# Reshaping a nanobody against the protease Prp

The target is Prp, a ribosomal processing cysteine protease from a Clostridiaceae bacterium. The site lies mostly along its beta strands, where tyrosines and a leucine sit among charged and polar side chains.

Target sequence: MIEVTIYRQKNGFTNAFRMTGHAGQGEYGQDIICAAVSGLAQSIIGSLQEIVGIEPLYTLEEGKIYCEIEEDVLNKSGRIQADALMRTVEIGARQIQASYGSQFLTVFVITSQEGQND

Starting nanobody, 126 residues: DVQLVESGGGLVQAGGSLRVSCAASGRFVSRMQLGWFRQAPGKEREFVAAISPDGVSTYYADSVKGRFTISRDSAKNTVYLQMNSLKPEDTAVYYCAAAHLPPGIMMTSPSQVFYWGQGTQVTVSS

A model of the two together, with the target as the first chain:
């Protein structure tokens, strides 16, 4: 099973995501699920770099994907762009889950109790 | 390519003290949470303690709170667990753990862990 965890600050800003595990044993369609998850993560990390112009803290290893951005380094426009990109991870992960089934991919959202406010 | 190497395990009498350490190396280790989990024979691996990358925030399992202290040398990326007032039920293999988590979220579950050490045996005799 792939676990996708979306981290949201108390002020509503989505500042990190994690994607861990594997879709399952090498059955038909399971490589495509892992590829979809990896493609989603890489697209968002690349978009943060090329569209927003920031360098996230990230790991892209088999079964271990993480991306974190700091709200404090963003101007108002960059914050809107970055938040939209980070929220796209949740949307994309839920669409992959809906296409293939929750036994392969589960989405969690965690809101920080002590997140930074603007 | 993160490596975690534990040391300092051994045999100690109940009521005694022991310090275990974990040398962490690899890319982005300075931005990772470090911590300790333990596994007794026939049991699941359970959380013991975690410390934030900057060493300021710590968190403990209820069963060890007040007896164990986690600390971190940020320059060397080495994490320590000082275990005092040891009890026979503290007998376990102690595993160093590392994970990426955002500020304010502490590593408290094995499912959050990205990298594990090999483990070091701690045995508390009565």
């Amino acid at each position: 099973m792939i676990e996708v965890t979306i981290y949201r600050q108390k002020n509503g800003f989505t500042n990190a995501f994690r994607m861990t595990g594997h879709a399952g044993q090498g059955e038909y369609g399971q490589d495509i699920i892992c590829a979809a998850v990896s493609g989603l993560a890489q697209s968002i990390i690349g978009s943060l770099q090329e569209i927003v112009g920031i360098e996230p803290l990230y790991t892209l290893e088999e079964g271990k994907i993480y991306c974190e951005i700091e709200e404090d380094v963003l101007n108002k426009s960059g914050r809107i762009q970055a938040d939209a990109l980070m929220r796209t991870v949740e949307i994309g992960a839920r669409q992959i889950q809906a296409s293939y089934g929750s036994q392969f991919l589960t989405v969690f959202v965690i809101t920080s109790q002590e997140g930074q406010n603007d | 390519d993160v490596q975690l190497v534990e040391s300092g395990g051994g045999l100690v009498q109940a009521g005694g003290s022991l310090r275990v350490s974990c040398a962490a190396s690899g890319r982005f280790v300075s931005r990772m949470q470090l911590g300790w989990f333990r596994q007794a024979p026939g049991k699941e691996r359970e959380f013991v303690a975690a410390i934030s990358p900057d060493g300021v925030s710590t968190y403990y399992a209820d069963s060890v709170k007040g007896r164990f202290t986690i600390s971190r040398d940020s320059a060397k990326n080495t994490v320590y667990l000082q275990m005092n007032s040891l009890k026979p039920e503290d007998t376990a293999v102690y595993y160093c753990a590392a994970a990426h988590l955002p500020p304010g979220i502490m590593m408290t579950s094995p499912s959050q862990v990205f990298y594990w050490g090999q483990g070091t045996q701690v045995t508390v005799s009565s």

Numbering is sequential along each chain, not an antibody scheme. All structures here are computed, and every effect on binding is a prediction rather than a measurement.

The starting binder engages mainly through its CDR3 loop, which contacts target residues including Tyr7, Arg18, Glu61, Lys64 and Tyr66. Each variant is built on and compared with the best design so far, the incumbent.

## p.Phe28Leu

Following p.Phe28Leu, the complex shows improved predicted binding. In CDR1, Phe28 only grazes target Tyr58, while leucine brushes Leu57, Tyr58 and Thr59. The smaller side chain may settle more easily against this strand, though such light contacts explain little. This variant becomes the incumbent.

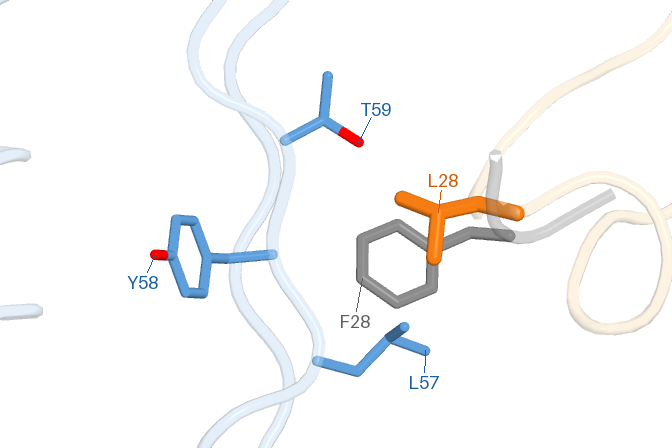
The p.Phe28Leu replacement, old side chain gray and new orange, with target Leu57, Tyr58 and Thr59 in blue. In every panel, a dashed line is a polar contact in that particular model; the description keeps to bonds found in a majority of the models.

## p.Tyr115Phe

For binding to the target, p.Tyr115Phe is predicted to be very harmful. Tyr115 in CDR3 hydrogen bonds to target Glu61 and rests against Lys64. Phenylalanine keeps the lysine contact but lacks the hydroxyl for that bond, a likely cause of the drop. Binder Phe114 also loses its packing against target Lys64, although binder His100 gains contact with target Leu57. Tyr115 stays.

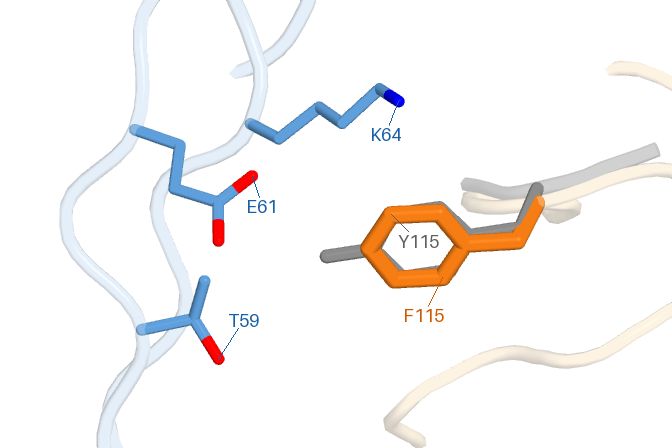
The p.Tyr115Phe replacement beside target Thr59, Glu61 and Lys64.

## p.Arg31Gln, p.Gly104Ala, p.Phe114Tyr and p.Tyr115Arg

The variant with these four replacements is a far weaker predicted binder than the incumbent. Beforehand, Arg31 leans on target Leu57, Gly104 skims the target's C-terminal stretch, Phe114 nestles among target Arg18, Thr20, Lys64 and Tyr66, and Tyr115 bonds to target Glu61. The variant cannot be placed reliably, so its new contacts are unknown, and none of the replacements is kept.

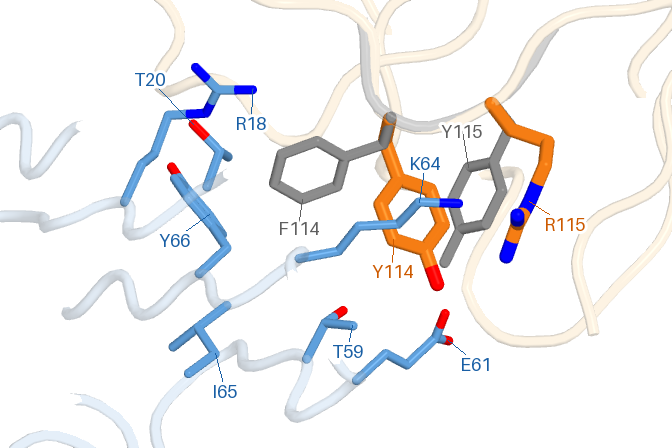
The p.Phe114Tyr and p.Tyr115Arg replacements, laid onto the earlier pose, with target Arg18, Glu61, Lys64 and Tyr66.

## p.Leu28Trp, p.Ile105Leu, p.Ser111Gly and p.Phe114Ser

Swapping in this set is expected to leave a much weaker binder. In the incumbent, Leu28 and Ser111 make only glancing contacts, while Ile105 sits against target Tyr7 and Ser112. Trading the well-packed Phe114 ring for a small serine is a plausible culprit, but there is no trustworthy pose to check. The incumbent stands.

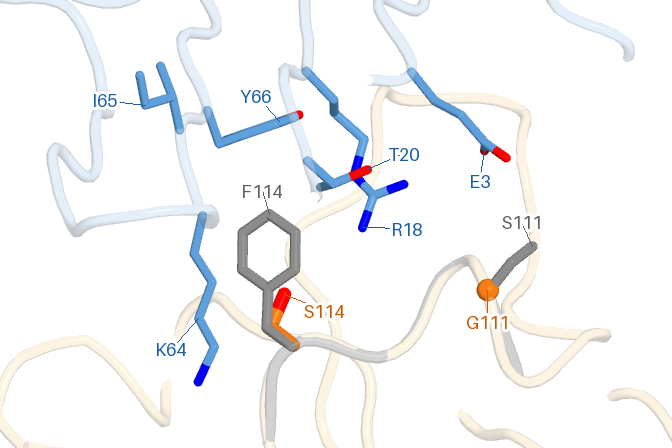
The p.Phe114Ser and p.Ser111Gly replacements, laid onto the earlier pose, with target Glu3, Arg18, Thr20 and Tyr66.

## p.Leu28Asn and p.His100Leu

According to the structural model, p.Leu28Asn with p.His100Leu increases binding. Where Leu28 merely brushes the strand, Asn28 packs against target Leu57 and hydrogen bonds to the backbone of Tyr58, something a hydrocarbon side chain cannot do.

In CDR3, Leu100 gives up histidine's hydrogen bond to target Thr59 but lies across Leu57, Thr59 and Tyr66, keeping the backbone bond to Arg18. That patch offers plenty of nonpolar surface for a leucine. Binder Arg31 also gains a salt bridge to target Glu70, and binder Tyr115 now packs against target Glu61. Either replacement could drive the gain, and both carry forward.

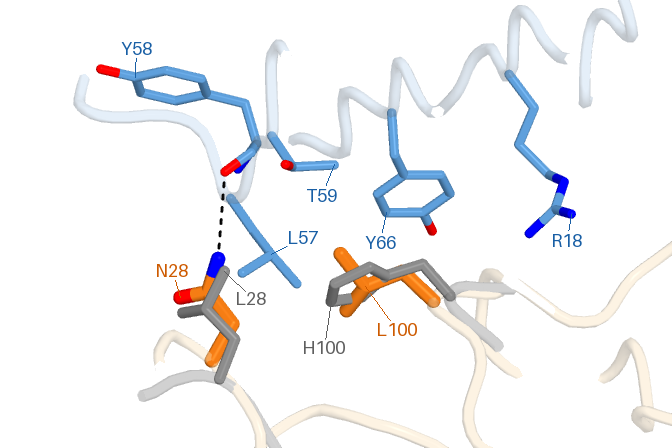
The p.His100Leu and p.Leu28Asn replacements with target Arg18, Leu57, Tyr58, Thr59 and Tyr66.

## p.Leu100Gln, p.Pro103Asn, p.Thr108Leu and p.Phe114Gln

Following these CDR3 replacements, the complex shows severely impaired predicted binding. Pro103 scarcely reaches target Glu68 and Thr108 has no stable contact, whereas Leu100 and Phe114 both press on target Tyr66. Polar glutamines may suit that ring poorly, although the variant's placement is too uncertain to tell. All four are discarded.

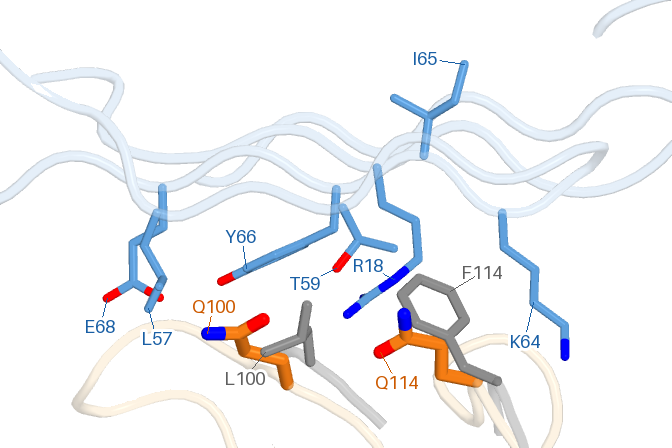
The p.Leu100Gln and p.Phe114Gln replacements with target Arg18, Leu57, Thr59, Lys64 and Tyr66.

## p.Leu100Gly, p.Leu101Phe, p.Ile105Asn and p.Tyr115Phe

For modelled binding, this combination is highly damaging. It removes the Leu100 side chain, enlarges Leu101 beside target Arg18, makes position 105 polar beside target Tyr7 and deletes the Tyr115 hydroxyl. No dependable pose emerges, but that last replacement is already costly alone. The incumbent is unchanged.

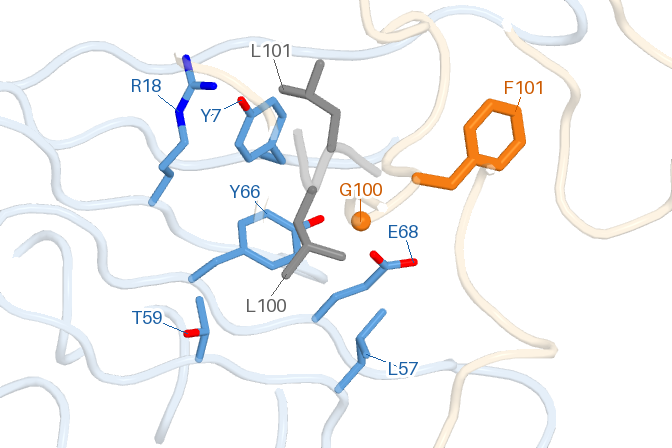
The p.Leu100Gly and p.Leu101Phe replacements with target Tyr7, Arg18, Leu57 and Tyr66.

## p.Val56Gly, p.Ser57Glu, p.Ala99Asp and p.Met106Ile

This variant is a stronger predicted binder than the incumbent. Ala99 in CDR3 hardly meets target Arg18, but the negatively charged aspartate forms a salt bridge with it. Binder Gln112 also gains hydrogen bonds to target Glu3 and Thr20.

Binder positions 56 and 57 in CDR2 and 106 in CDR3 have no lasting target contact before or after. The new charge pair is therefore the most visible explanation, though it is not tested alone. All four replacements join the incumbent.

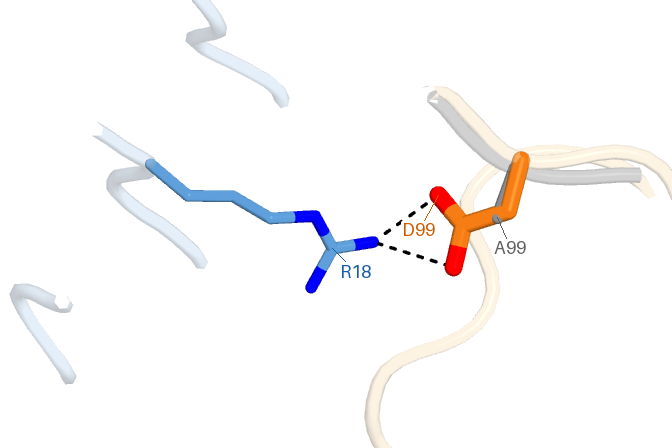
The p.Ala99Asp replacement beside target Arg18.

## p.Arg27Phe and p.Val113Leu

Swapping in p.Arg27Phe and p.Val113Leu is expected to weaken binding greatly. Position 27 in CDR1 loses a faint contact with target Tyr58, while 113 grazes target Arg18 either way. Those changes explain little, but binder Asn28 and Leu100 both stop packing against target Leu57, and the bridge from binder Arg31 to target Glu70 disappears. The damage may be indirect, through shifted loops. Neither replacement is retained.

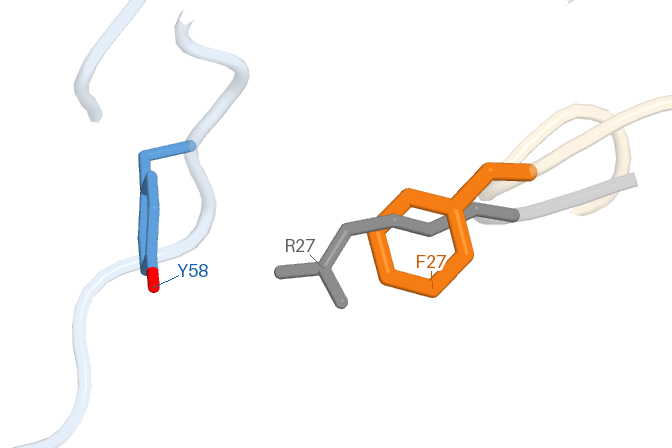
The p.Arg27Phe replacement beside target Tyr58.

## p.Arg27Asp, p.Asn28Tyr, p.Ile105Arg and p.Phe114Tyr

According to the model, these replacements sharply decrease binding. They reverse a CDR1 charge, remove the amide that bonds to target Tyr58, put a charge where Ile105 meets target Tyr7, and add a hydroxyl to the closely surrounded Phe114. Without a credible bound arrangement, the cause remains open. The set is dropped.

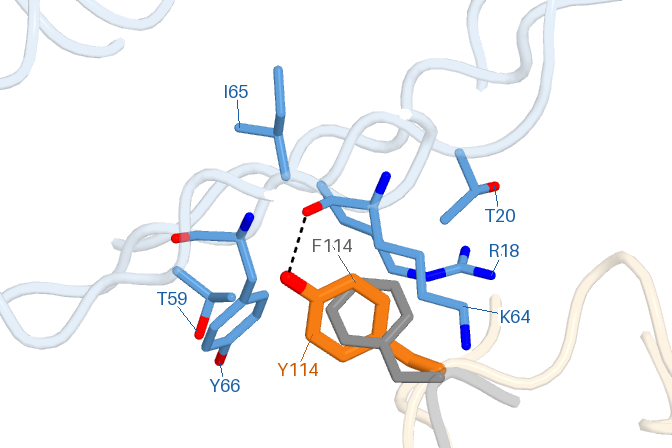
The p.Phe114Tyr replacement among target Arg18, Thr20, Thr59, Lys64, Ile65 and Tyr66.

## p.Asn28Leu, p.Asp99Ala, p.Leu101Phe and p.Phe114Trp

Following these replacements, the complex shows impaired predicted binding. Leu28 forfeits the hydrogen bond to target Tyr58, and Ala99 the salt bridge to target Arg18. Binder Arg31 loses its bridge too, and binder Leu100 its packing against target Leu57 and Thr59.

Phe101 adds a backbone hydrogen bond to target Tyr66, and Trp114 keeps most of the old ring's contacts while hydrogen bonding to target Thr20. These gains apparently fall short of the losses, and the incumbent remains.

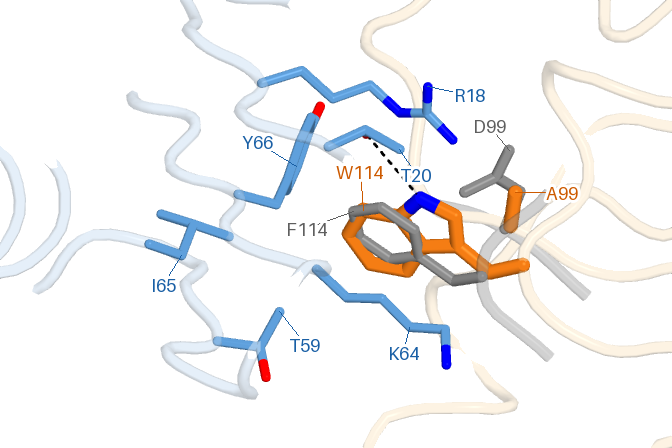
The p.Phe114Trp and p.Asp99Ala replacements with target Arg18, Thr20, Lys64 and Tyr66.

## p.Asn28Tyr and p.Phe114Leu

For binding to Prp, this pair is predicted to be very harmful. Tyr28 lies against target Leu57 and Tyr58 but lacks asparagine's backbone bond. Leu114 holds only target Lys64, whereas phenylalanine also reaches Arg18, Thr20, Thr59, Ile65 and Tyr66. Binder Leu100 and Leu101 lose some packing as well. Leucine probably cannot fill the space of a broad, flat ring, though position 28 may share the blame. Both replacements are rejected.

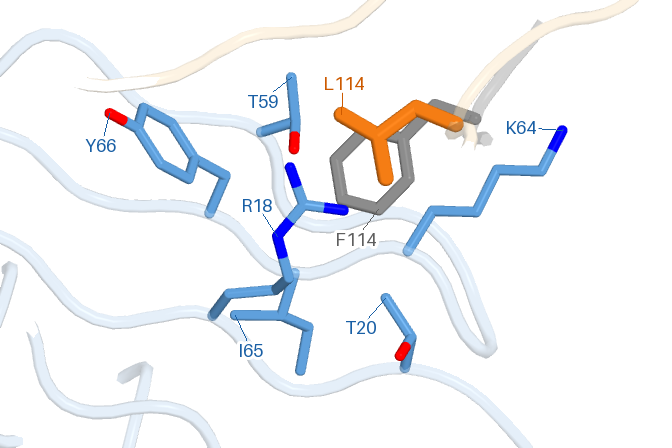
The p.Phe114Leu replacement among target Arg18, Thr20, Thr59, Lys64, Ile65 and Tyr66.

## p.Tyr115Lys

The p.Tyr115Lys variant is a far weaker predicted binder than the incumbent. Lysine could in principle pair with target Glu61, yet it only skims that residue and Lys64, losing tyrosine's hydrogen bond and packing. Binder Val113 gains a backbone bond to target Lys64, but binder Leu100, Leu101 and Phe114 each lose a contact with target Arg18. A hydroxyl held on a rigid ring seems to suit this spot better than a flexible charge. Tyr115 stays.

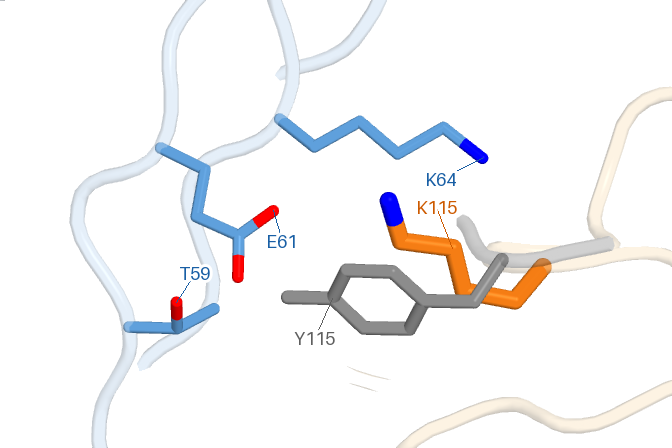
The p.Tyr115Lys replacement beside target Thr59, Glu61 and Lys64.

## p.Phe114Pro and p.Tyr115Phe

Swapping in p.Phe114Pro and p.Tyr115Phe is expected to leave a much weaker binder. Proline removes the aromatic ring and constrains a backbone that hydrogen bonds to target Lys64, while Phe115 again lacks the hydroxyl for target Glu61. The pose is unresolved, so these reasons are chemical inference. Neither replacement carries forward.

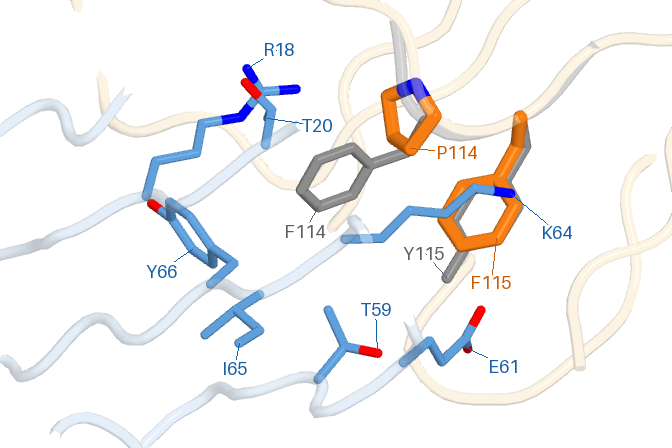
The p.Phe114Pro and p.Tyr115Phe replacements, laid onto the earlier pose, with target Arg18, Glu61, Lys64 and Tyr66.

## p.Leu100Ala

According to the structural model, p.Leu100Ala decreases binding. Alanine preserves the backbone bond to target Arg18 and the contact with Tyr66, but no longer packs against Leu57 or Thr59. This suggests that leucine's extra reach matters, and Leu100 is retained.

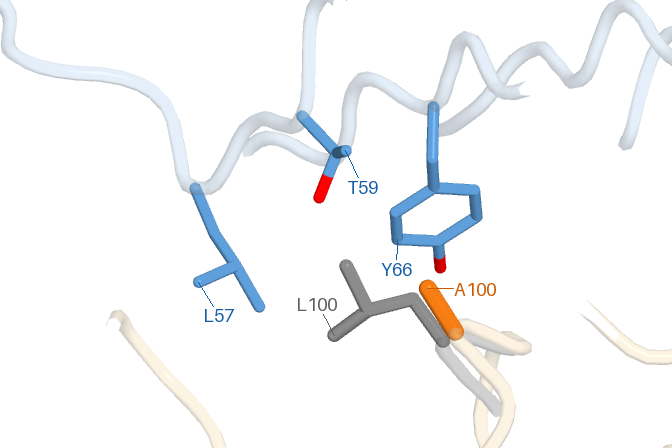
The p.Leu100Ala replacement with target Leu57, Thr59 and Tyr66.

## The resulting design

The best design carries p.Phe28Asn, p.Val56Gly, p.Ser57Glu, p.Ala99Asp, p.His100Leu and p.Met106Ile. It is predicted to bind far better than the starting nanobody, with a confidently modelled interface.

Final sequence: DVQLVESGGGLVQAGGSLRVSCAASGRNVSRMQLGWFRQAPGKEREFVAAISPDGGETYYADSVKGRFTISRDSAKNTVYLQMNSLKPEDTAVYYCAADLLPPGIIMTSPSQVFYWGQGTQVTVSS

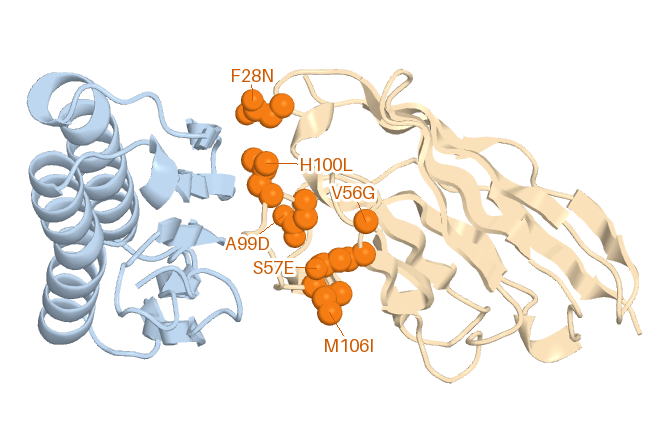
The whole final complex, target pale blue and binder pale orange, with side chains that differ from the start as orange spheres.

## What Prp wants from a binder

The predictions favor a CDR3 that combines nonpolar packing with well-placed polar groups. Phe114 spreads an aromatic ring over the target strands around Tyr66, Leu100 reaches target Leu57 and Thr59, and Tyr115 offers a hydroxyl to target Glu61. Target Arg18 is met by the binder's acidic Asp99, nonpolar Leu101 and backbone hydrogen bonds. Binder Pro102 and Ile105 cover target Tyr7, while the amide of binder Gln112 bonds to target Glu3 and Thr20. In CDR1, the favored design uses a small amide at 28 for the backbone of target Tyr58, and arginine at 31 for target Glu70.

The clearest things to avoid, from single replacements, are phenylalanine or lysine at 115 and alanine at 100. Every variant that alters Phe114 also fares worse, though always alongside other replacements. Even lightly engaged positions such as 27 and 113 deserve care, since changing them together costs modelled contacts elsewhere.